# Shaping a nanobody interface against an HPF/RaiA family protein

The starting design was a 119-residue nanobody (VHH) modelled against the strands and an adjoining loop of an HPF/RaiA family ribosome-associated protein from Actinomycetes. All structures and binding effects described here were computed, and none is an experimental result.

Target sequence: MHETHRDWSEPAFLTSGPVTEDERAAAREAVRAALEGTRETVRSVRVTLSVIDDPSLPRPALAQAVVEVGGGRLRAQAAARDLTEAIDLLRRRLSVRTACLRAG

Starting nanobody: DVQLVESGGGLVQAGGSLRLSCAASGFTISDFYMYWGRQAPGKGREWVSGIAPEDDWIAYAKSVKGRFTISRDNAKNTLYLQMNNLKPEDTALYYCARIVIDPGLYIYWGQGTQVTVSS

The predicted pose of the binder on its target:
């Protein structure tokens, strides 16, 4: 059995509400791009995409990634009007947290 | 043990002010979308104000904009709602909430604190 530090290309997904395959693919790519510069071994990635059915909420689309990397764990969450925006925010926030590992 | 405990409600005259607190335990509030909601007698839930993770977005319902201010003290793990220029229509049970999306989607909220505004 072989393990690689890049086996996160297949993130575990949790979805709720109306989430399309294109949005799942975009989230996978966003996480991949955010982690591309890390020198640490990524052991697992879990991505959660949700659209809350509550018209009173102004940012009902949520995206989260939990990444086991090096000896620890990173989490980033974003909320937006739609999943496209939430996924882009997630990418940017995860990139910042990945950069903090390099700085530390 | 995740807990949200609201306090600071009470009876106040119209034009008055109150500051609500929501003490959180079992999680770090700055990592999550948090909001205040309210429910008046015989009415459905109304979203009042929310604050995104890391405070990069804050918003208010039209009915409270300019009068209410949401804030967060990360050192005390506490969410606040400063309510000024209160009106009788602000009378409601006020609760803070955290949206949970992993392992499943649900809204976690406390039992709330009653605000009653007399005319």
């Amino acid at each position: 059995m072989h393990e690689t530090h890049r086996d996160w290309s297949e993130p575990a997904f949790l979805t709720s509400g109306p989430v399309t395959e294109d949005e799942r693919a975009a989230a996978r790519e966003a996480v991949r791009a955010a982690l591309e510069g890390t020198r640490e071994t990524v052991r697992s990635v879990r991505v959660t995409l949700s659209v809350i059915d509550d018209p009173s909420l102004p940012r009902p689309a949520l995206a989260q990634a939990v990444v086991e990397v090096g000896g620890g764990r990173l989490r980033a969450q974003a909320a937006a009007r739609d999943l496209t925006e939430a996924i882009d925010l997630l990418r940017r926030r995860l990139s910042v947290r990945t950069a903090c590992l390099r700085a530390g | 043990d995740v807990q949200l405990v609201e306090s600071g409600g009470g009876l106040v005259q119209a034009g008055g002010s109150l500051r609500l607190s929501c003490a959180a335990s079992g999680f770090t509030i700055s990592d999550f979308y948090m909001y205040w909601g309210r429910q008046a007698p015989g009415k459905g839930r109304e979203w009042v104000s929310g604050i995104a993770p890391e405070d990069d977005w804050i918003a208010y319902a039209k009915s409270v904009k300019g009068r209410f201010t949401i804030s967060r003290d990360n050192a005390k793990n506490t969410l606040y709602l400063q309510m000024n220029n209160l009106k009788p229509e602000d009378t409601a049970l006020y609760y803070c909430a955290r949206i949970v999306i992993d392992p499943g989607l649900y809204i976690y909220w406390g039992q709330g604190t009653q605000v009653t505004v007399s005319s």

Residues are numbered sequentially along each chain, not by an antibody scheme. In the binder's CDR3, I99, I101 and L105 covered a patch formed by target L14, S16, T48, S50, I52 and L62, while binder D102 added polar contacts. Binder Y35, W47 and W57 lay against the target loop from S56 to R59. Binder Y33 met the target strand carrying Q77 and A79, and binder E54 formed a salt bridge with R97 on a target helix. Each step modified the parent sequence, meaning the best design up to that point, and was judged against it.

## 1. D102Y

The CDR3 change D102Y was predicted to weaken binding. The aspartate had touched target L14, formed a salt bridge with target R46 and hydrogen-bonded to target Q64, whereas the variant could not be placed reliably. Exchanging a compact negative charge for a bulky neutral ring probably suited this polar site poorly, and D102 stayed.

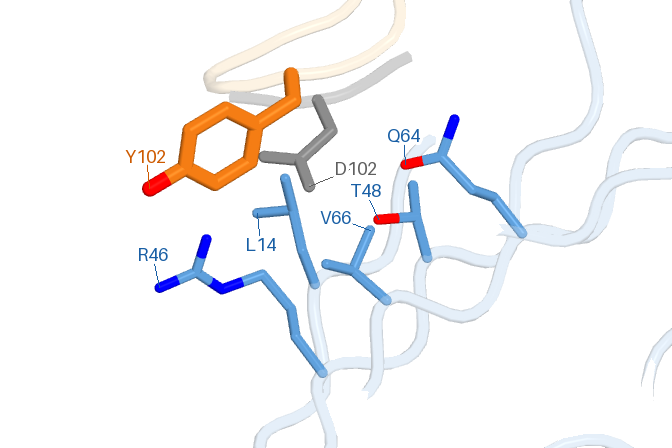
D102Y is shown with the old side chain in gray, the new one in orange and target L14, R46, T48, Q64 and V66 in blue. Dashes in these pictures mark polar contacts in a single prediction; the text goes by what most predictions agree on, which may be fewer bonds.

## 2. Y33M

In CDR1, Y33M also weakened predicted binding and was dropped. The tyrosine had rested on target A79 while its backbone hydrogen-bonded to target Q77. With methionine, no dependable binding mode emerged. Since the backbone groups remained available, the rigid ring may have helped hold them in position.

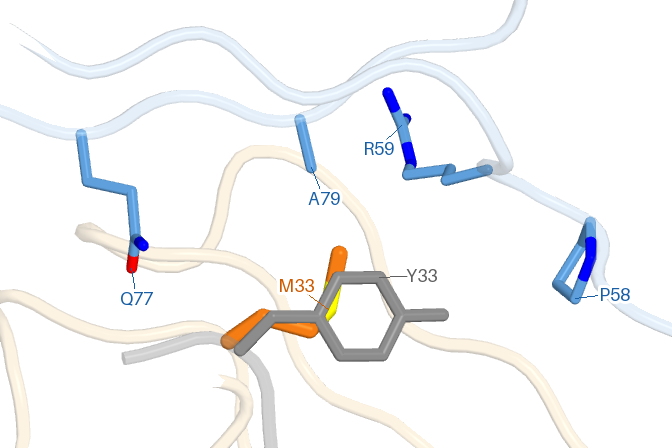
Y33M is shown beside target P58, R59, Q77 and A79.

## 3. Y35L

Weaker binding was predicted for Y35L, so the parent sequence was kept. This CDR1 tyrosine had leaned against L57 in the target loop, and the variant's placement was uncertain. Leucine is hydrophobic but shorter and branched, and perhaps could not reproduce the ring's reach.

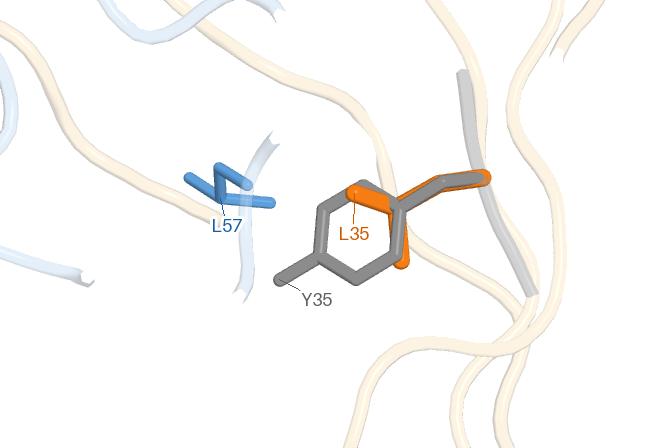
Y35L is laid onto the earlier design's pose, next to target L57.

## 4. Y33T

The change Y33T was predicted to weaken binding and was discarded. Without a trustworthy pose, the former contacts with target Q77 and A79 could not be confirmed. Neither a small polar residue nor a flexible hydrophobic one had replaced tyrosine successfully, suggesting that its size or shape mattered.

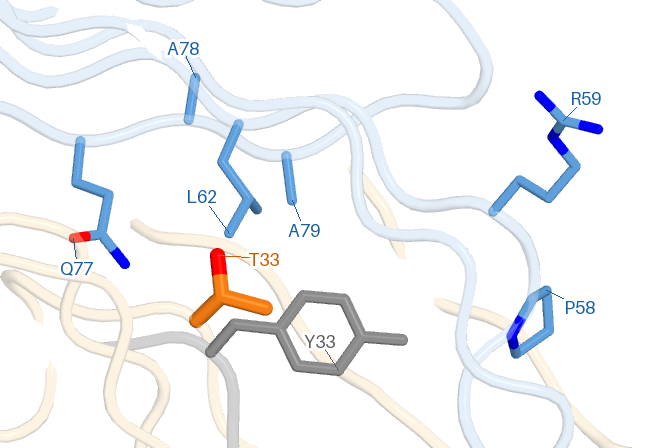
Y33T is shown with target P58, R59, L62 and Q77 to A79.

## 5. I99R

Introducing I99R into CDR3 was predicted to strengthen binding greatly, and the variant became the parent sequence. Arginine preserved the isoleucine's packing against target I52 and L62 and added hydrogen bonds to the backbone of target R59 and P60. Its own backbone bonded to target Q77. The likely advantage was its dual character: a hydrocarbon stem for the nonpolar patch and a guanidinium tip for the loop's carbonyls.

The nanobody also shifted. Binder Y33 gained packing against target Q77 and A78 and a hydrogen bond to the backbone of target A79. In exchange, binder Y35 left target L57, binder I101 left target S50, and binder D102 lost its salt bridge to target R46.

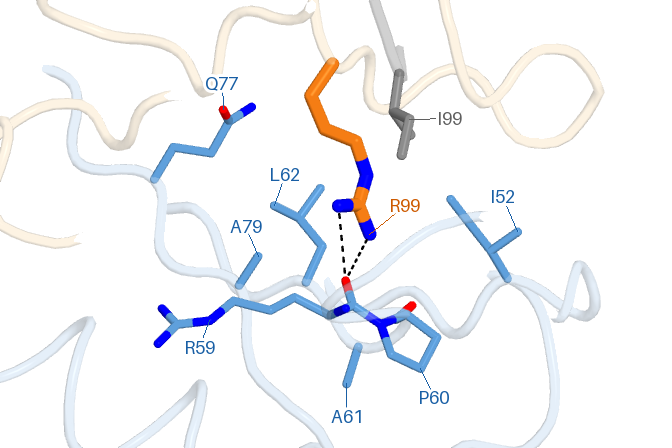
I99R is shown among target I52, R59, P60, L62 and Q77.

## 6. F32Y and I101L

Together, F32Y and I101L weakened predicted binding, and neither was retained. Binder F32 had lain against target R75, but tyrosine found no lasting partner. Leucine at 101 kept target L62 and Q64 while losing T48. Elsewhere, binder D31 lost a salt bridge to target R97 and binder Y33 lost hydrogen bonds to target Q77 and R93. New contacts from binder D31, Y35 and W47 apparently did not compensate, though the cost could not be assigned to either change.

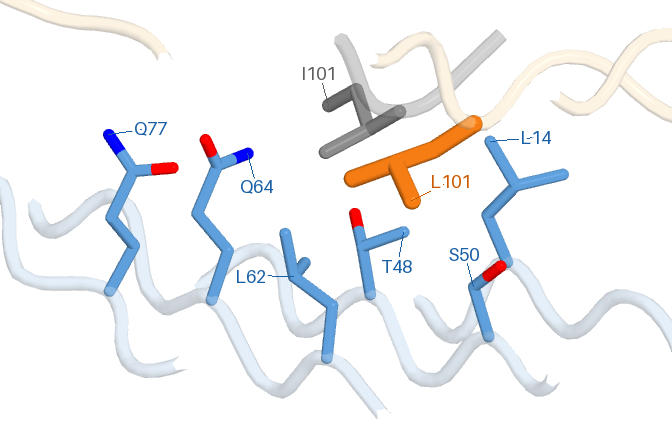
I101L is shown with target L14, T48, S50, L62, Q64 and Q77.

## 7. Y33F and I101L

Pairing Y33F with I101L was predicted to weaken binding sharply, leaving the parent sequence in place. The variant had no reliable pose. Phenylalanine lacks the hydroxyl through which Y33 had bonded to target R93 and the backbone of target A79. That loss was a plausible cause, but the accompanying change at 101 prevented a clean attribution.

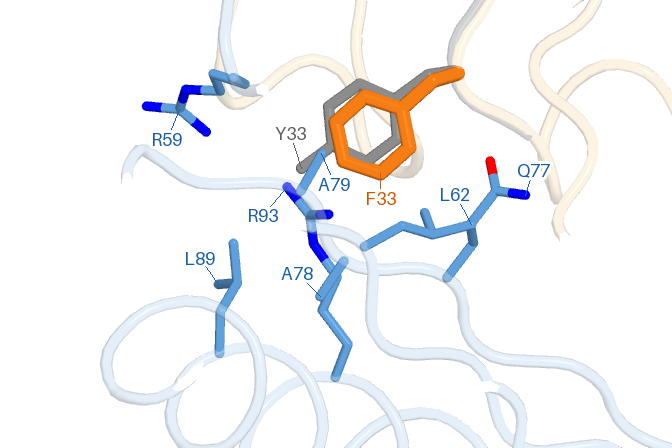
Y33F is laid onto the earlier design's pose, near target R59, Q77, A79 and R93.

## 8. E54W and D56W

A large loss of binding was predicted for E54W with D56W, and both CDR2 changes were rejected. Binder E54 and D56 had formed salt bridges with target R97 and R93, respectively. With tryptophans there, the nanobody could not be positioned with confidence, probably because bulky neutral rings had replaced the charges that complemented this basic helix.

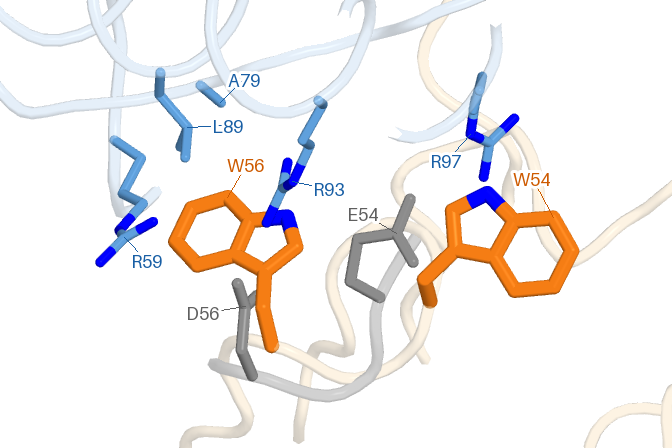
E54W and D56W are laid onto the earlier design's pose, near target L89, R93 and R97.

## 9. R99M

The change R99M was predicted to weaken binding severely, so arginine remained. No convincing complex was obtained. Methionine could in principle cover target I52 and L62, but cannot donate hydrogen bonds to the backbone of target R59 and P60. A long, flexible side chain was apparently insufficient by itself.

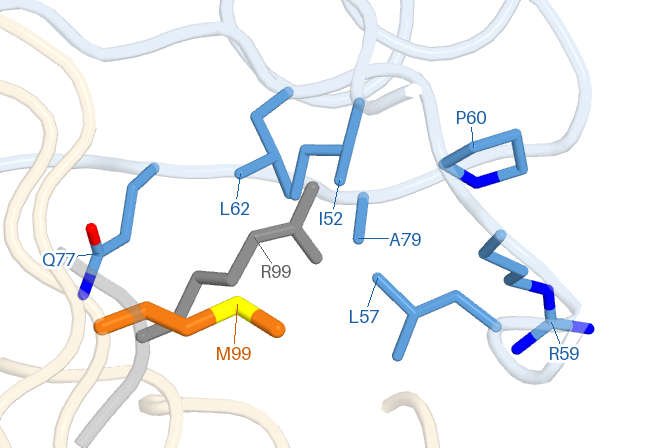
R99M is shown among target I52, R59, P60, L62 and Q77.

## 10. P103Y

In CDR3, P103Y was predicted to strengthen binding and entered the parent sequence. Proline had touched target L14, whereas tyrosine made no persistent contact with the target, so the contacts did not explain the gain. Releasing proline's constraint on the loop backbone was one untested possibility.

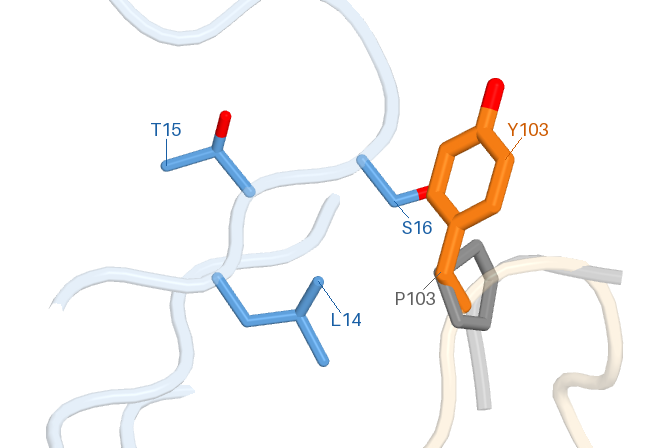
P103Y is shown alongside target L14, T15 and S16.

## 11. Y106R

Predicted binding became much weaker with Y106R, which was set aside. This CDR3 tyrosine had rested against target I52, while arginine held no stable contact. Binder S30 also lost a backbone hydrogen bond to target R97, and binder D31 parted from target R75. A charged, flexible side chain was probably a poor partner for the isoleucine.

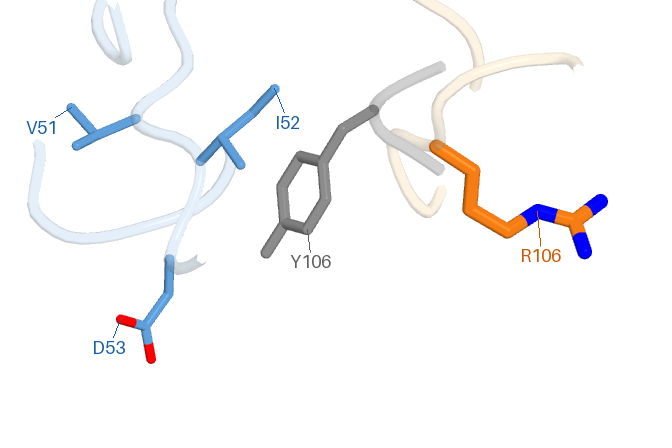
Y106R is shown beside target V51, I52 and D53.

## 12. I101L

Made alone, I101L was predicted to weaken binding and was not adopted. In this parent sequence the isoleucine sat against target Q64, whereas leucine only grazed target L14, T48 and L62. Because the residues are isomers, the result pointed to side-chain shape, with branching near the backbone seemingly fitting these strands better.

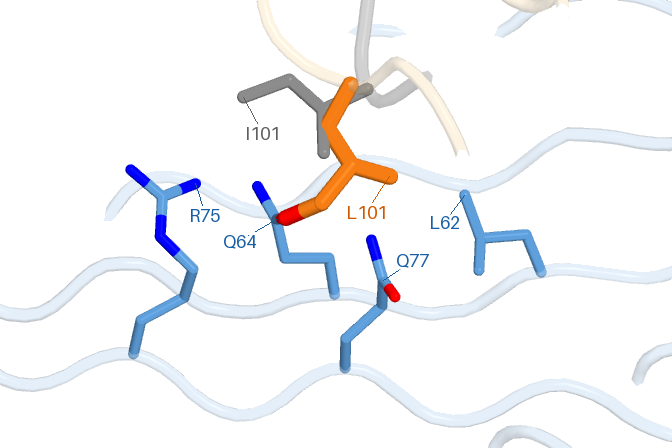
I101L is shown with target L62, Q64, R75 and Q77.

## 13. R99L

Much weaker binding was predicted for R99L, and R99 was again retained. Arginine had packed against target I52, L62 and Q77 and bonded to the target loop's backbone, while the leucine variant's position was unresolved. Isoleucine, methionine and leucine had all fared far worse than arginine, supporting the inference that its polar tip mattered.

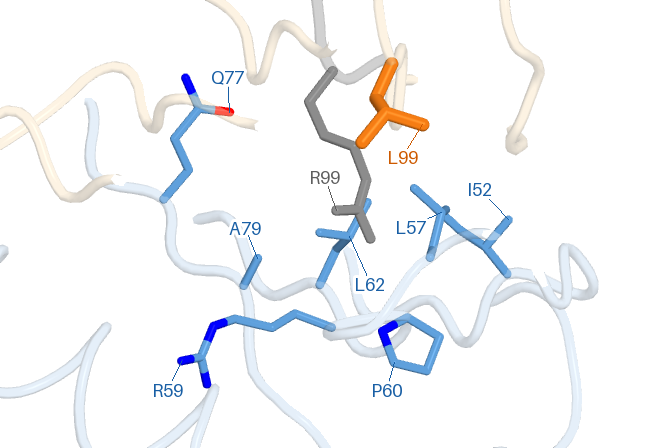
R99L is shown among target I52, L57, R59, P60 and L62.

## 14. W57Y and Y106E

The combination of W57Y and Y106E was predicted to weaken binding markedly and was discarded. Binder W57 had covered target P58 and R59, and binder Y106 had met target I52, but the variant gave no credible arrangement. The smaller ring at 57, the charge beside a hydrophobic residue, or both could have been responsible.

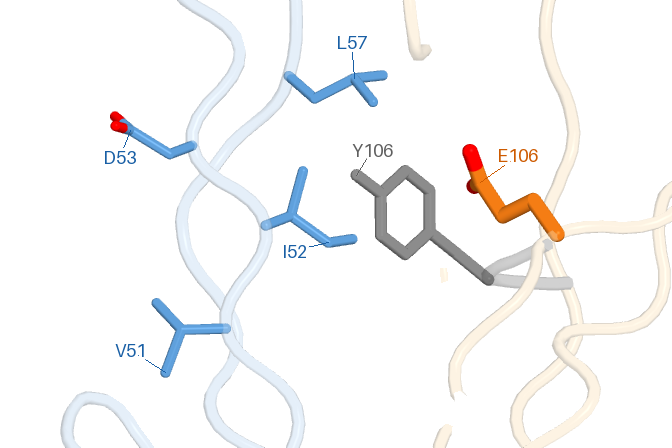
Y106E is shown near target V51, I52, D53 and L57.

## 15. F32Y and Y106I

With F32Y and Y106I, predicted binding weakened greatly, and the parent sequence stood. Tyrosine at 32 kept the packing against target R75 and Q77 and added a hydrogen bond to that arginine. Isoleucine at 106 still touched target I52. The contacts therefore did not account for the loss, and an added hydrogen bond was no guarantee of improvement.

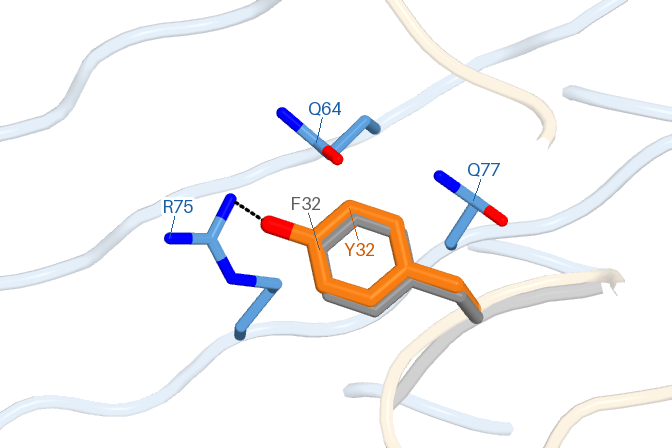
F32Y is shown with target Q64, R75 and Q77.

## 16. E54D and A59W

The CDR2 changes E54D and A59W were together predicted to strengthen binding, and both were carried forward. Glutamate had touched target R93 and formed a salt bridge with target R97, whereas the shorter aspartate bridged to both. Tryptophan reached target P58, where alanine had made no consistent contact. Binder Y33 gained a hydrogen bond to target R59, binder P53 met target R93, and binder W47 exchanged target P58 for S56. Better charge pairing and broader loop coverage may both have contributed, but neither change was tested alone.

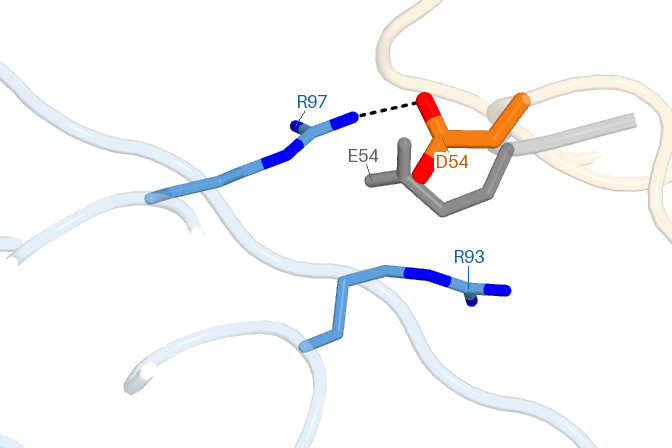
E54D is shown facing target R93 and R97.

## 17. W59L

The change W59L was predicted to weaken binding substantially, so tryptophan stayed. Leucine still touched target P58, but binder Y33 lost its hydrogen bond to target R59. A broad indole ring can stack against proline, and it may have supported the target loop in a way that leucine could not.

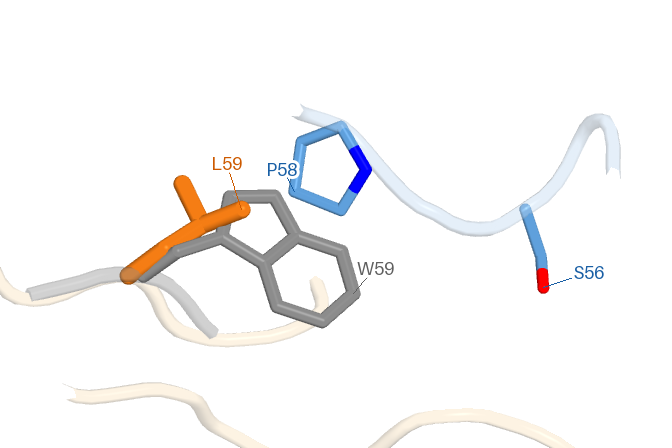
W59L is shown next to target S56 and P58.

## 18. D31F and Y35D

Combining D31F and Y35D in CDR1 gave far weaker predicted binding, and neither was kept. Binder D31 had formed a salt bridge with target R97 and binder Y35 had lain against target L57, but the variant could not be placed securely. Each change plausibly created a mismatch, one removing an acid beside an arginine and the other putting an acid beside a leucine. Their effects could not be separated.

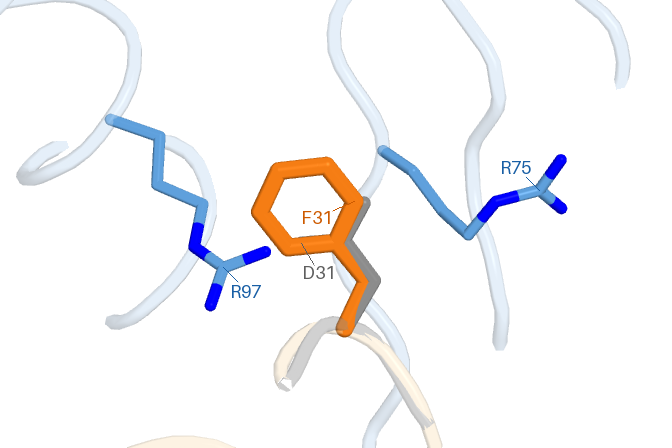
D31F is laid onto the earlier design's pose, near target R75 and R97.

## The resulting design and the target's preferences

The best design came from step 16 and carried E54D, A59W, I99R and P103Y. It was predicted to bind far more strongly than the starting nanobody, and its interface was modelled with confidence.

Final nanobody: DVQLVESGGGLVQAGGSLRLSCAASGFTISDFYMYWGRQAPGKGREWVSGIAPDDDWIWYAKSVKGRFTISRDNAKNTLYLQMNNLKPEDTALYYCARRVIDYGLYIYWGQGTQVTVSS

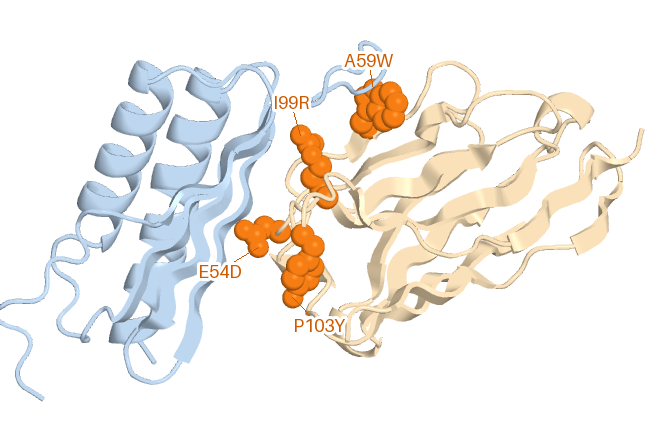
The whole final complex is shown with the target in pale blue, the binder in pale orange and the side chains that differ from the start as orange spheres.

At the centre of the interface, the predictions favored arginine at binder position 99, where it combined packing against target I52 and L62 with hydrogen bonds to the target loop's backbone. They also favored tyrosine at binder position 33, lying along target Q77 to A79 and offering both a ring and a hydroxyl. Nearby, the binder did best with isoleucine at 101 and with tyrosine at 106, the latter against target S16 and I52.

Around this centre, the predictions favored aromatic side chains against the target loop from S56 to R59, supplied by binder Y35, W57, W59 and the unvaried framework residue W47. Opposite target R93 and R97 they favored acids, namely binder D31, D54 and D56, although that evidence came from paired changes. Tyrosine was preferred to proline at binder position 103 without an evident contact to explain it. On the binder, the predictions argued against purely hydrophobic residues at 99, non-aromatic replacements at 33, 35 and 59, leucine at 101, charge at 106, and bulky neutral rings in place of the acids facing the target's arginines.